# A nanobody against the helices of prefoldin subunit 2

The starting design is a nanobody (VHH) that sets all three CDR loops against a helical surface of prefoldin subunit 2 from Saccharomycetaceae. Nothing here is measured in a lab: structures and outcomes alike are computed.

Target sequence: MEQRNNVFQAKYNEYKQILEELQTKIIELGHDKDEHTIVIKTLKDAEPTRKCYRMIGGALVESDVQTSLPILETKKENIEGTISKMKETLIQTAKEFEKWKKDNKIQVVKN

Starting nanobody: EVQLLESGGGLVQAGDSLRLSCAASGRTSRLPTSGWFRQAPGKEREFVAAIRRITGKTYYADSVKGRFTISRDNAKNTVYLQMNSLKPEDTAIYYCAATWLLFDSDYYEPDEFDYWGQGTQVTVSS

Predicted starting complex, target first:
């Protein structure tokens, strides 16, 4: 019956969807990390009490360097941690996908 | 705004059954692992169960094995927790969660999950 082929196609599409979503999110987070890196570098050269502004929910919020710098460094570290977790998931999912494709070719060869 | 939405909580008596649902939308419907956590009054949030989206493999905390069953419907956007033989110590707020990690053990810390619902109350009276 065609039930087995439908199951294989659905699982193939799920693997592709997860891999694509992981890759897309990793790229988005990479851009966020790079932006934080640039701002952190700039703030490290400024006086700690110097006023600065952050965009929060579409609004500019007044702050200063000594308050903003640790917040930005923590955010960058969190982004890096998430990227690392997602890269491991991407690698493991890709390995599972290749194994799954190989196993099904072995099963399909039989008449 | 809310990407994980729990439902199905309520007040029941010991020995009863209850089924919780978690509807996922947006990005959370595409993550590889979904799960349930719970938090009793005065206690830390603890792992209950998890399911991998692609393989359907399930994982359970020791305290719920044999009584609770996590499952996923064919729509792929809803995860369920069937809770049987409920006890007063199962009283808690139950949270749906999702993570980018692939789950391969019967224990996870809450900080290993990336998305959370707002919770649904389950109260089991004696």
């Amino acid at each position: 019956m065609e039930q087995r082929n439908n199951v294989f196609q659905a699982k193939y599409n799920e693997y592709k969807q997860i891999l694509e979503e992981l890759q897309t999110k990793i790229i988005e987070l990479g851009h966020d990390k790079d932006e934080h890196t640039i701002v952190i570098k700039t703030l490290k050269d400024a006086e700690p009490t110097r006023k600065c502004y952050r965009m929060i929910g579409g609004a500019l919020v007044e702050s200063d360097v000594q308050t903003s710098l640790p917040i930005l460094e923590t955010k960058k570290e969190n982004i890096e941690g998430t990227i690392s977790k997602m890269k491991e998931t991407l690698i493991q999912t890709a390995k599972e996908f290749e194994k799954w494709k190989k196993d099904n070719k072995i099963q399909v060869v039989k008449n | 705004e809310v990407q994980l939405l729990e439902s199905g909580g309520g007040l029941v008596q010991a020995g009863d059954s209850l089924r919780l649902s978690c509807a996922a939308s947006g990005r959370t419907s595409r993550l590889p692992t979904s799960g349930w956590f719970r938090q009793a009054p005065g206690k830390e949030r603890e792992f209950v169960a998890a399911i991998r989206r692609i393989t359907g493999k399930t994982y359970y905390a020791d305290s719920v094995k044999g009584r609770f069953t996590i499952s996923r419907d064919n729509a792929k956007n809803t995860v369920y927790l069937q809770m049987n033989s409920l006890k007063p110590e199962d009283t808690a707020i139950y949270y749906c969660a999702a993570t980018w990690l692939l789950f391969d053990s019967d224990y996870y810390e809450p900080d290993e999950f990336d998305y959370w619902g707002q919770g649904t109350q389950v109260t089991v009276s004696s």

Numbering is sequential along each chain and follows no antibody scheme. In CDR1, R27 forms salt bridges with target E21 and E28, and R30 with E21. In CDR2, R52 pairs with target E96, R53 hydrogen-bonds to Q17, and I54 rests on K11, E14, Y15 and I18. In CDR3, W100 lies across target E21, L22, K25 and M86, while L101 meets K85 and L102 meets T89.

Every change is made in the nanobody, and each variant is compared with the parent sequence, the best design so far.

## CDR1 and the neighboring loops

It seems from the prediction that T28->F + L101->F is highly favorable to binding. Binder T28 has no stable contact, whereas F28 lies across target E21, T24, K25 and E28. Long charged side chains have hydrocarbon stems that can support a ring. Position 101 still meets target K85, and binder R53 trades Q17 for a salt bridge with target E14. This variant cannot divide the credit, and both changes enter the parent sequence.

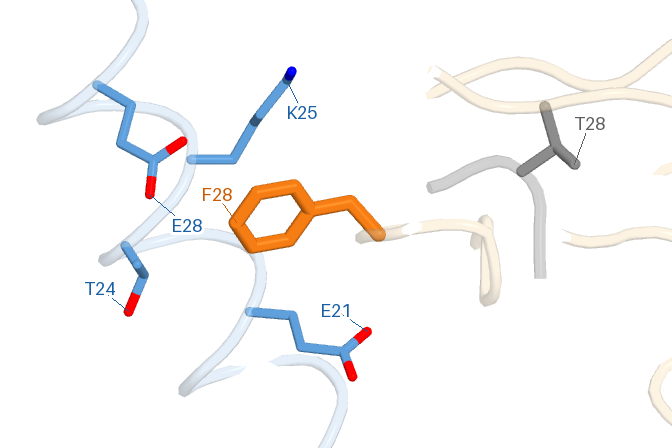
T28->F, with the old binder laid onto the new pose, showing the old side chain in gray, the new one in orange and target E21, T24, K25 and E28 in blue. Here and below, any dashes link polar atoms that lie close in one sampled model; only those that persist from model to model count as bonds in the text.

With L31->K, predicted binding improves. The leucine only grazes target I18 and the lysine has no lasting partner, so the contacts do not explain the gain. K31 is carried forward.

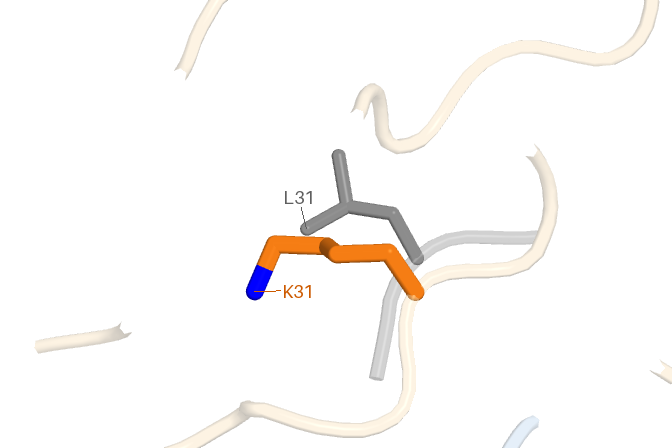
L31->K, with no target residue close enough to be drawn.

With R53->F, the binder is expected to bind about as tightly. A salt bridge with target E14 gives way to packing on E14 and I18, while framework residue N74 gains a hydrogen bond to E14. The new contacts may offset the lost charge pair. The parent sequence keeps R53.

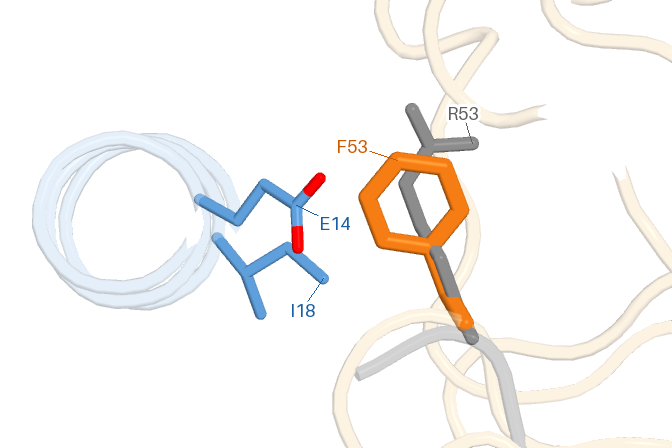
R53->F beside target E14 and I18.

## The CDR3 aromatics and the flanking arginines

Model output for R52->Y + W100->H: severely impaired binding to the target. The parent sequence pairs R52 with target E96 and spreads W100 over four target residues, including hydrophobic L22 and M86. Histidine offers a smaller, more polar ring, and tyrosine has no positive charge. No reliable pose emerges, so neither change can be singled out, and both are dropped.

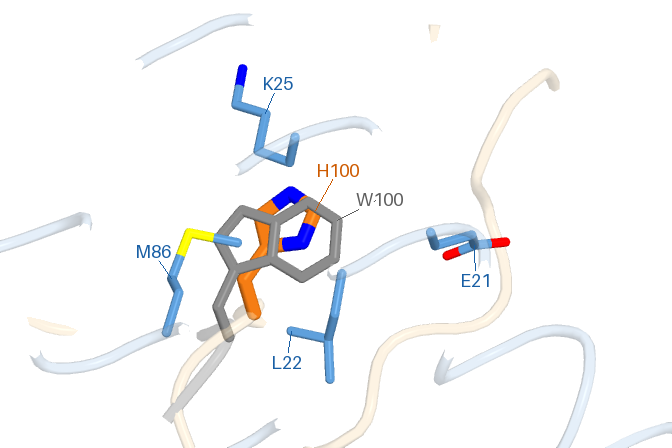
W100->H with target E21, L22, K25 and M86.

It seems that R52->Y + F101->H is very unfavorable to predicted binding. Y52 still reaches target E96, but through a hydrogen bond and packing in place of a salt bridge. F101 by now covers target T82, K85 and M86, of which histidine retains only K85. Binder R30 also shifts from target E21 to E14. Any of these losses may contribute, and the parent sequence stands.

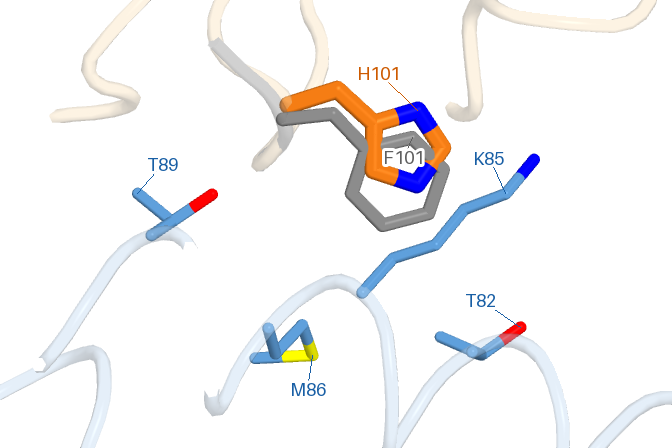
F101->H with target T82, K85, M86 and T89.

With R27->W + R30->I, computed binding weakens sharply. W27 gives up the salt bridge with target E28 and finds no stable replacement. I30 packs on target Q17 and I18, but loses the hydrogen bond to Q17 and the salt bridge with E21. Removing two positive charges probably suits this acidic stretch poorly, and neither change is kept.

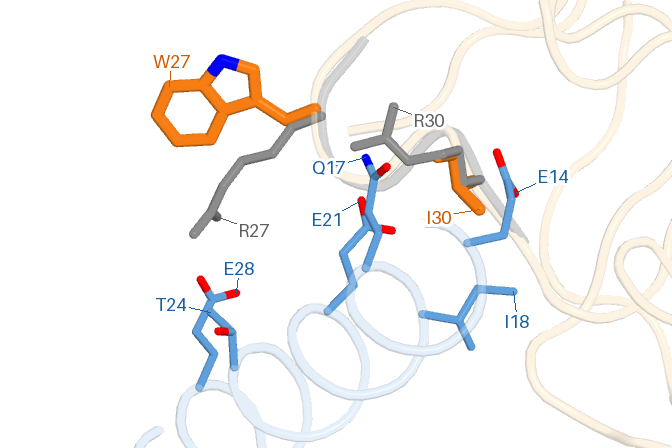
R27->W + R30->I with target E14, Q17, I18, E21, T24 and E28.

With L102->N, the binder is expected to bind less tightly. Leucine packs on target T89 and Q92. The shorter, polar asparagine stays on T89 and makes a backbone hydrogen bond there, but loses Q92. Leucine's nonpolar surface seems the better fit, and it stays.

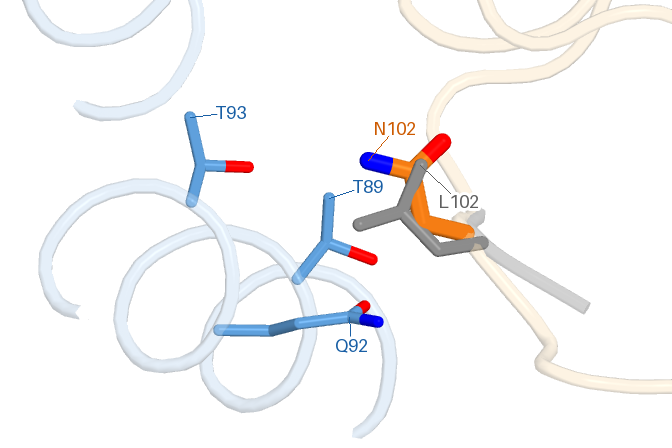
L102->N near target T89, Q92 and T93.

Model output for R27->T + F101->Q: greatly impaired binding to the target. T27 loses the salt bridge with target E28, and Q101 holds K85 while releasing T82 and M86. Binder R30 also loses its bridge to target E21. With two loops disturbed, the cost cannot be assigned to either change, and the variant is set aside.

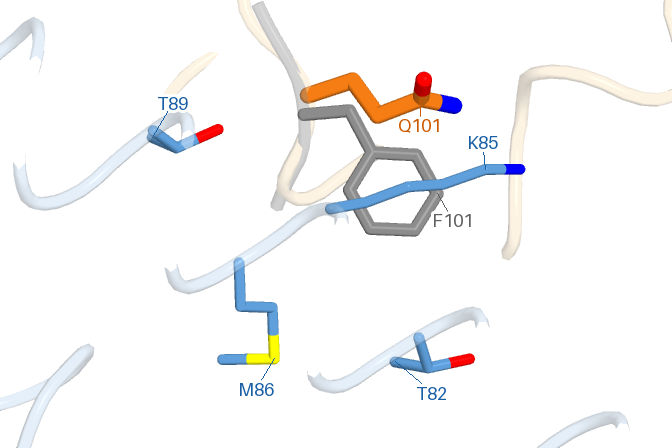
F101->Q with target T82, K85, M86 and T89.

## CDR1 and CDR2 along the acidic helix

It seems that F28->T, when placed in the parent sequence, is strongly unfavorable to modelled binding. Threonine merely brushes target E21, where the ring covers E21, T24, K25 and E28, and binder R30 moves its salt bridge from E21 to E14. This reversion isolates position 28: the phenylalanine matters even with F101 present, probably by covering the helix and steadying CDR1. F28 is retained.

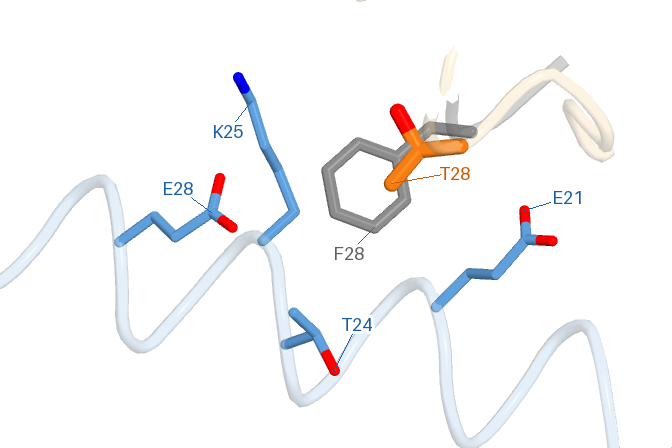
F28->T with target E21, T24, K25 and E28.

With R27->I + R53->K, predicted binding falls steeply. The arginines pair with target E28 and E14 respectively, and the variant cannot be placed with confidence. Since position 53 tolerates phenylalanine, suspicion leans toward the loss of R27, although lysine is never tested alone. Both arginines remain.

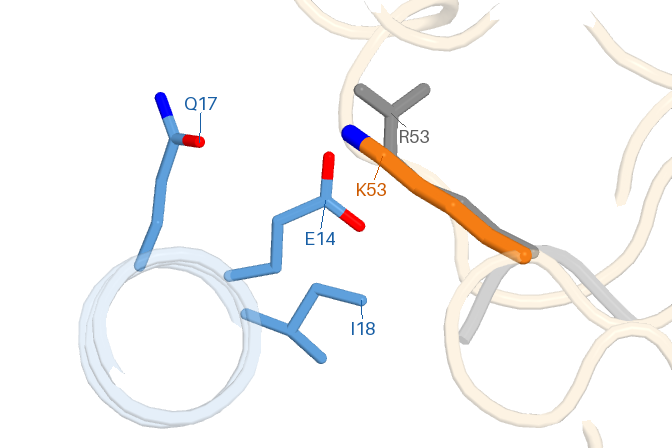
R53->K with target E14, Q17 and I18.

## CDR2 and CDR3 across both helices

With T55->I + F101->K, the binder is expected to bind about as tightly. Position 55 makes only glancing contacts before and after. K101 packs on target K85 but loses T82 and M86, while binder D114 gains a salt bridge with K85, which may compensate. A ring at 101 is thus not indispensable in every context. The parent sequence is unchanged.

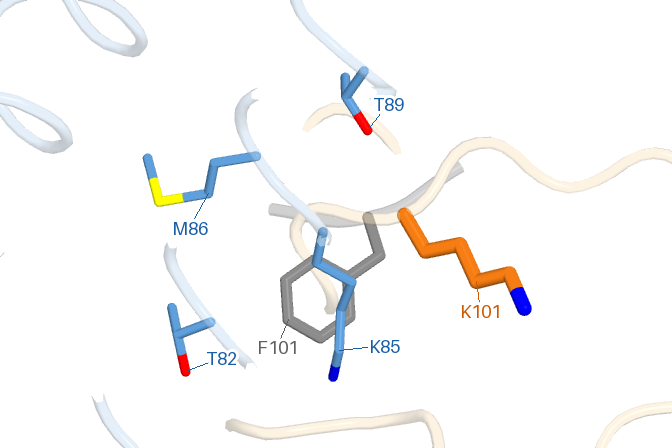
F101->K with target T82, K85, M86 and T89.

Model output for R27->Y + W100->H: heavily impaired binding to the target. The changes remove the arginine that pairs with target E28 and shrink the ring lying on L22 and M86. As with the earlier H100 variant, the pose is too uncertain to read. That points to a need for tryptophan, though each accompanying change also removes a salt bridge. Neither change is adopted.

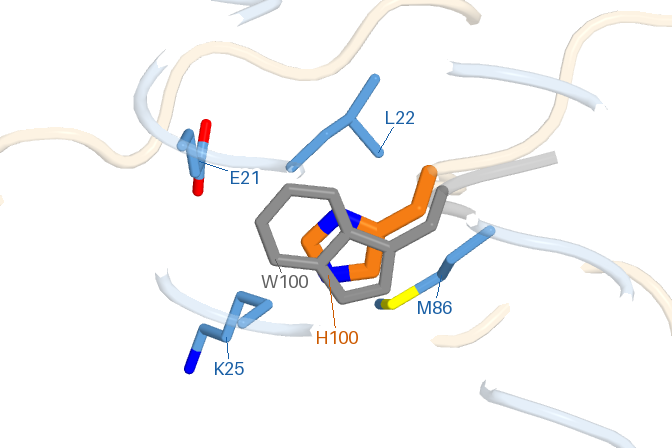
W100->H among target E21, L22, K25 and M86.

It seems that I54->L + D114->A is favorable to predicted binding. L54 preserves the packing on target E14, Y15 and I18, and exchanges packing on K11 for a backbone hydrogen bond. Position 114 has no stable contact in either form, although removing an acid may help against an acidic target. Their separate effects are unknown, and both join the parent sequence.

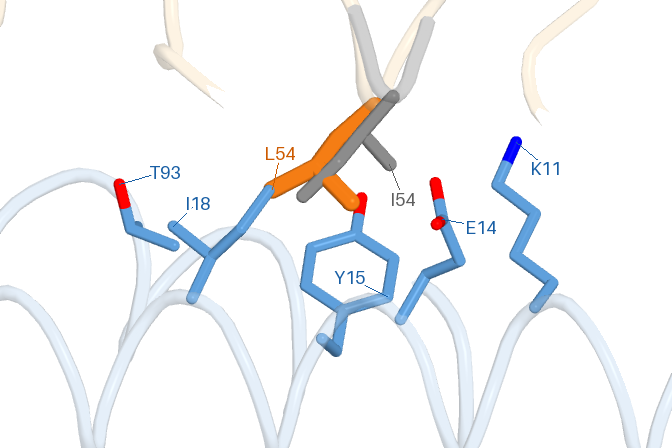
I54->L with target K11, E14, Y15, I18 and T93.

With L54->Y + L102->I, modelled binding weakens greatly. Y54 keeps the same target partners, K11, E14, Y15 and I18, and I102 likewise keeps T89 and Q92. The contacts therefore do not explain the drop, though the larger ring or the altered branching may fit poorly. Both leucines stay.

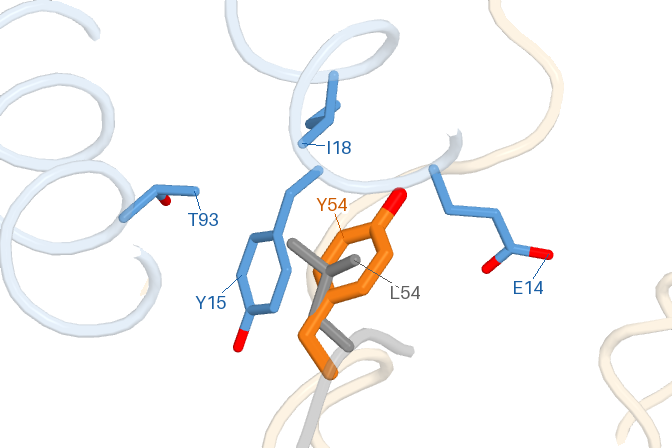
L54->Y with target E14, Y15, I18 and T93.

With R30->Y + R52->P, the binder is expected to bind far less tightly. The changes remove the charges that pair with target E21 and E96, and proline may also distort the backbone leading into CDR2. Without a trustworthy pose, these explanations remain tentative. The variant is discarded.

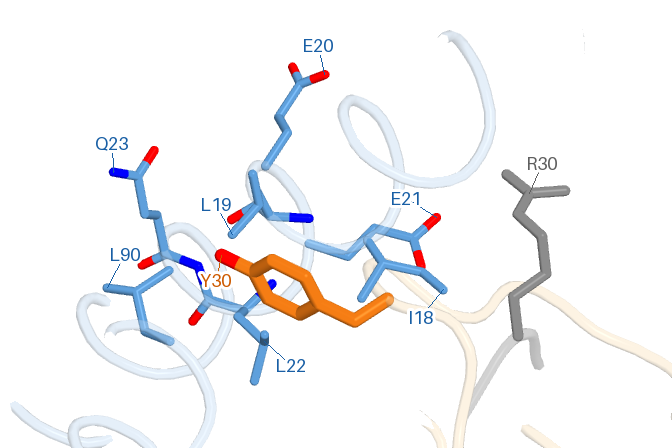
R30->Y, with the variant laid onto the earlier design's pose, near target residues including I18, E21, L22 and L90.

## Packing at the ends of CDR1 and CDR3 contacts

Model output for F28->G + F101->A: drastically impaired binding to the target. G28 only skims target E21 and A101 only skims T89, leaving both rings' patches largely bare. Binder P32 also loses target T89. The result agrees with the earlier reversion at 28 but says little about 101 alone. Both rings are kept.

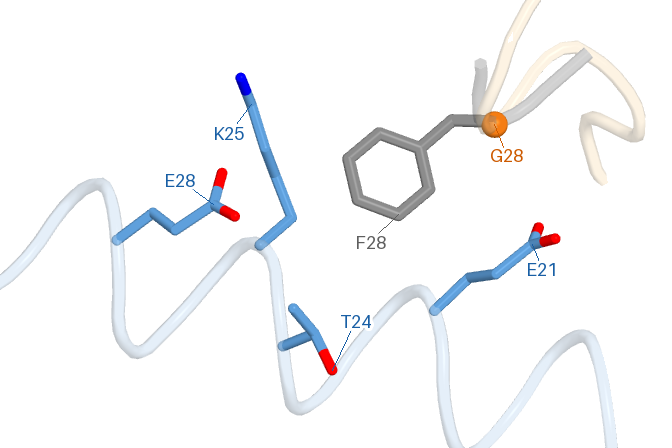
F28->G with target E21, T24, K25 and E28.

It seems that L102->R is unfavorable to computed binding. Arginine keeps the contacts with target T89 and Q92, and adds a hydrogen bond to the Q92 backbone and a salt bridge with E96. Those additions do not account for a loss. As with asparagine, a polar group may be costly to bury here, and target E96 already has binder R52 as a partner. L102 stays.

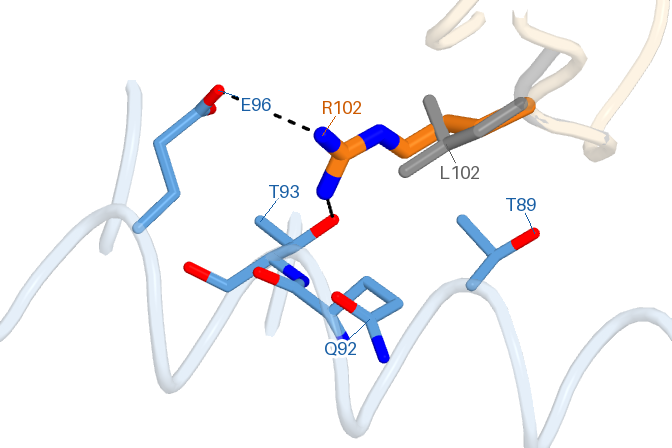
L102->R with target T89, Q92, T93 and E96.

## The whole interface

The best design carries T28->F + L31->K + I54->L + L101->F + D114->A. It has a confidently modelled interface and is predicted to bind far better than the start.

Final nanobody: EVQLLESGGGLVQAGDSLRLSCAASGRFSRKPTSGWFRQAPGKEREFVAAIRRLTGKTYYADSVKGRFTISRDNAKNTVYLQMNSLKPEDTAIYYCAATWFLFDSDYYEPDEFAYWGQGTQVTVSS

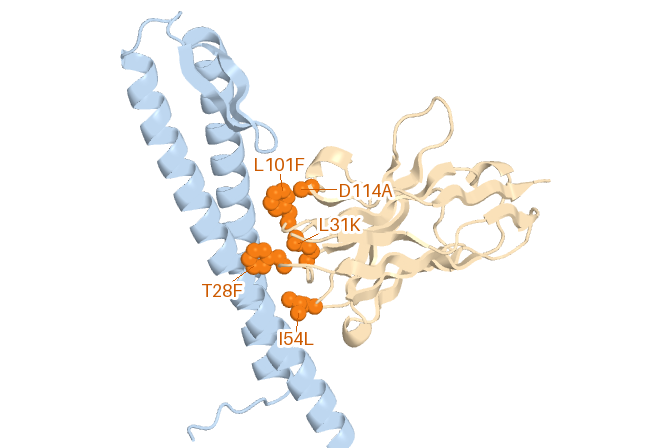
The whole final complex, with the target pale blue, the binder pale orange and the side chains that differ from the start as orange spheres.

The predictions favor broad nonpolar side chains on the target's helices. The clearest case is binder F28 over target E21, T24 and K25. W100 on target L22 and M86 also appears important, though it is only changed in pairs. F101 covers target T82, K85 and M86, with lysine tolerated alongside I55. Leucine is preferred at 102, against target T89 and Q92, and serves well at 54, against Y15 and I18.

Around this packing, the predictions favor keeping binder R27, R30 and R52 opposite target E28, E21 and E96. Every variant replacing one of them fares far worse, although each includes a second change. Position 53 accepts arginine or phenylalanine, and lysine is favored over leucine at 31 for no evident reason.

The computed outcomes argue against small residues at 28, histidine at 100, asparagine or arginine at 102, and tyrosine at 54 combined with isoleucine at 102. They also show that an extra salt bridge does not ensure better predicted binding.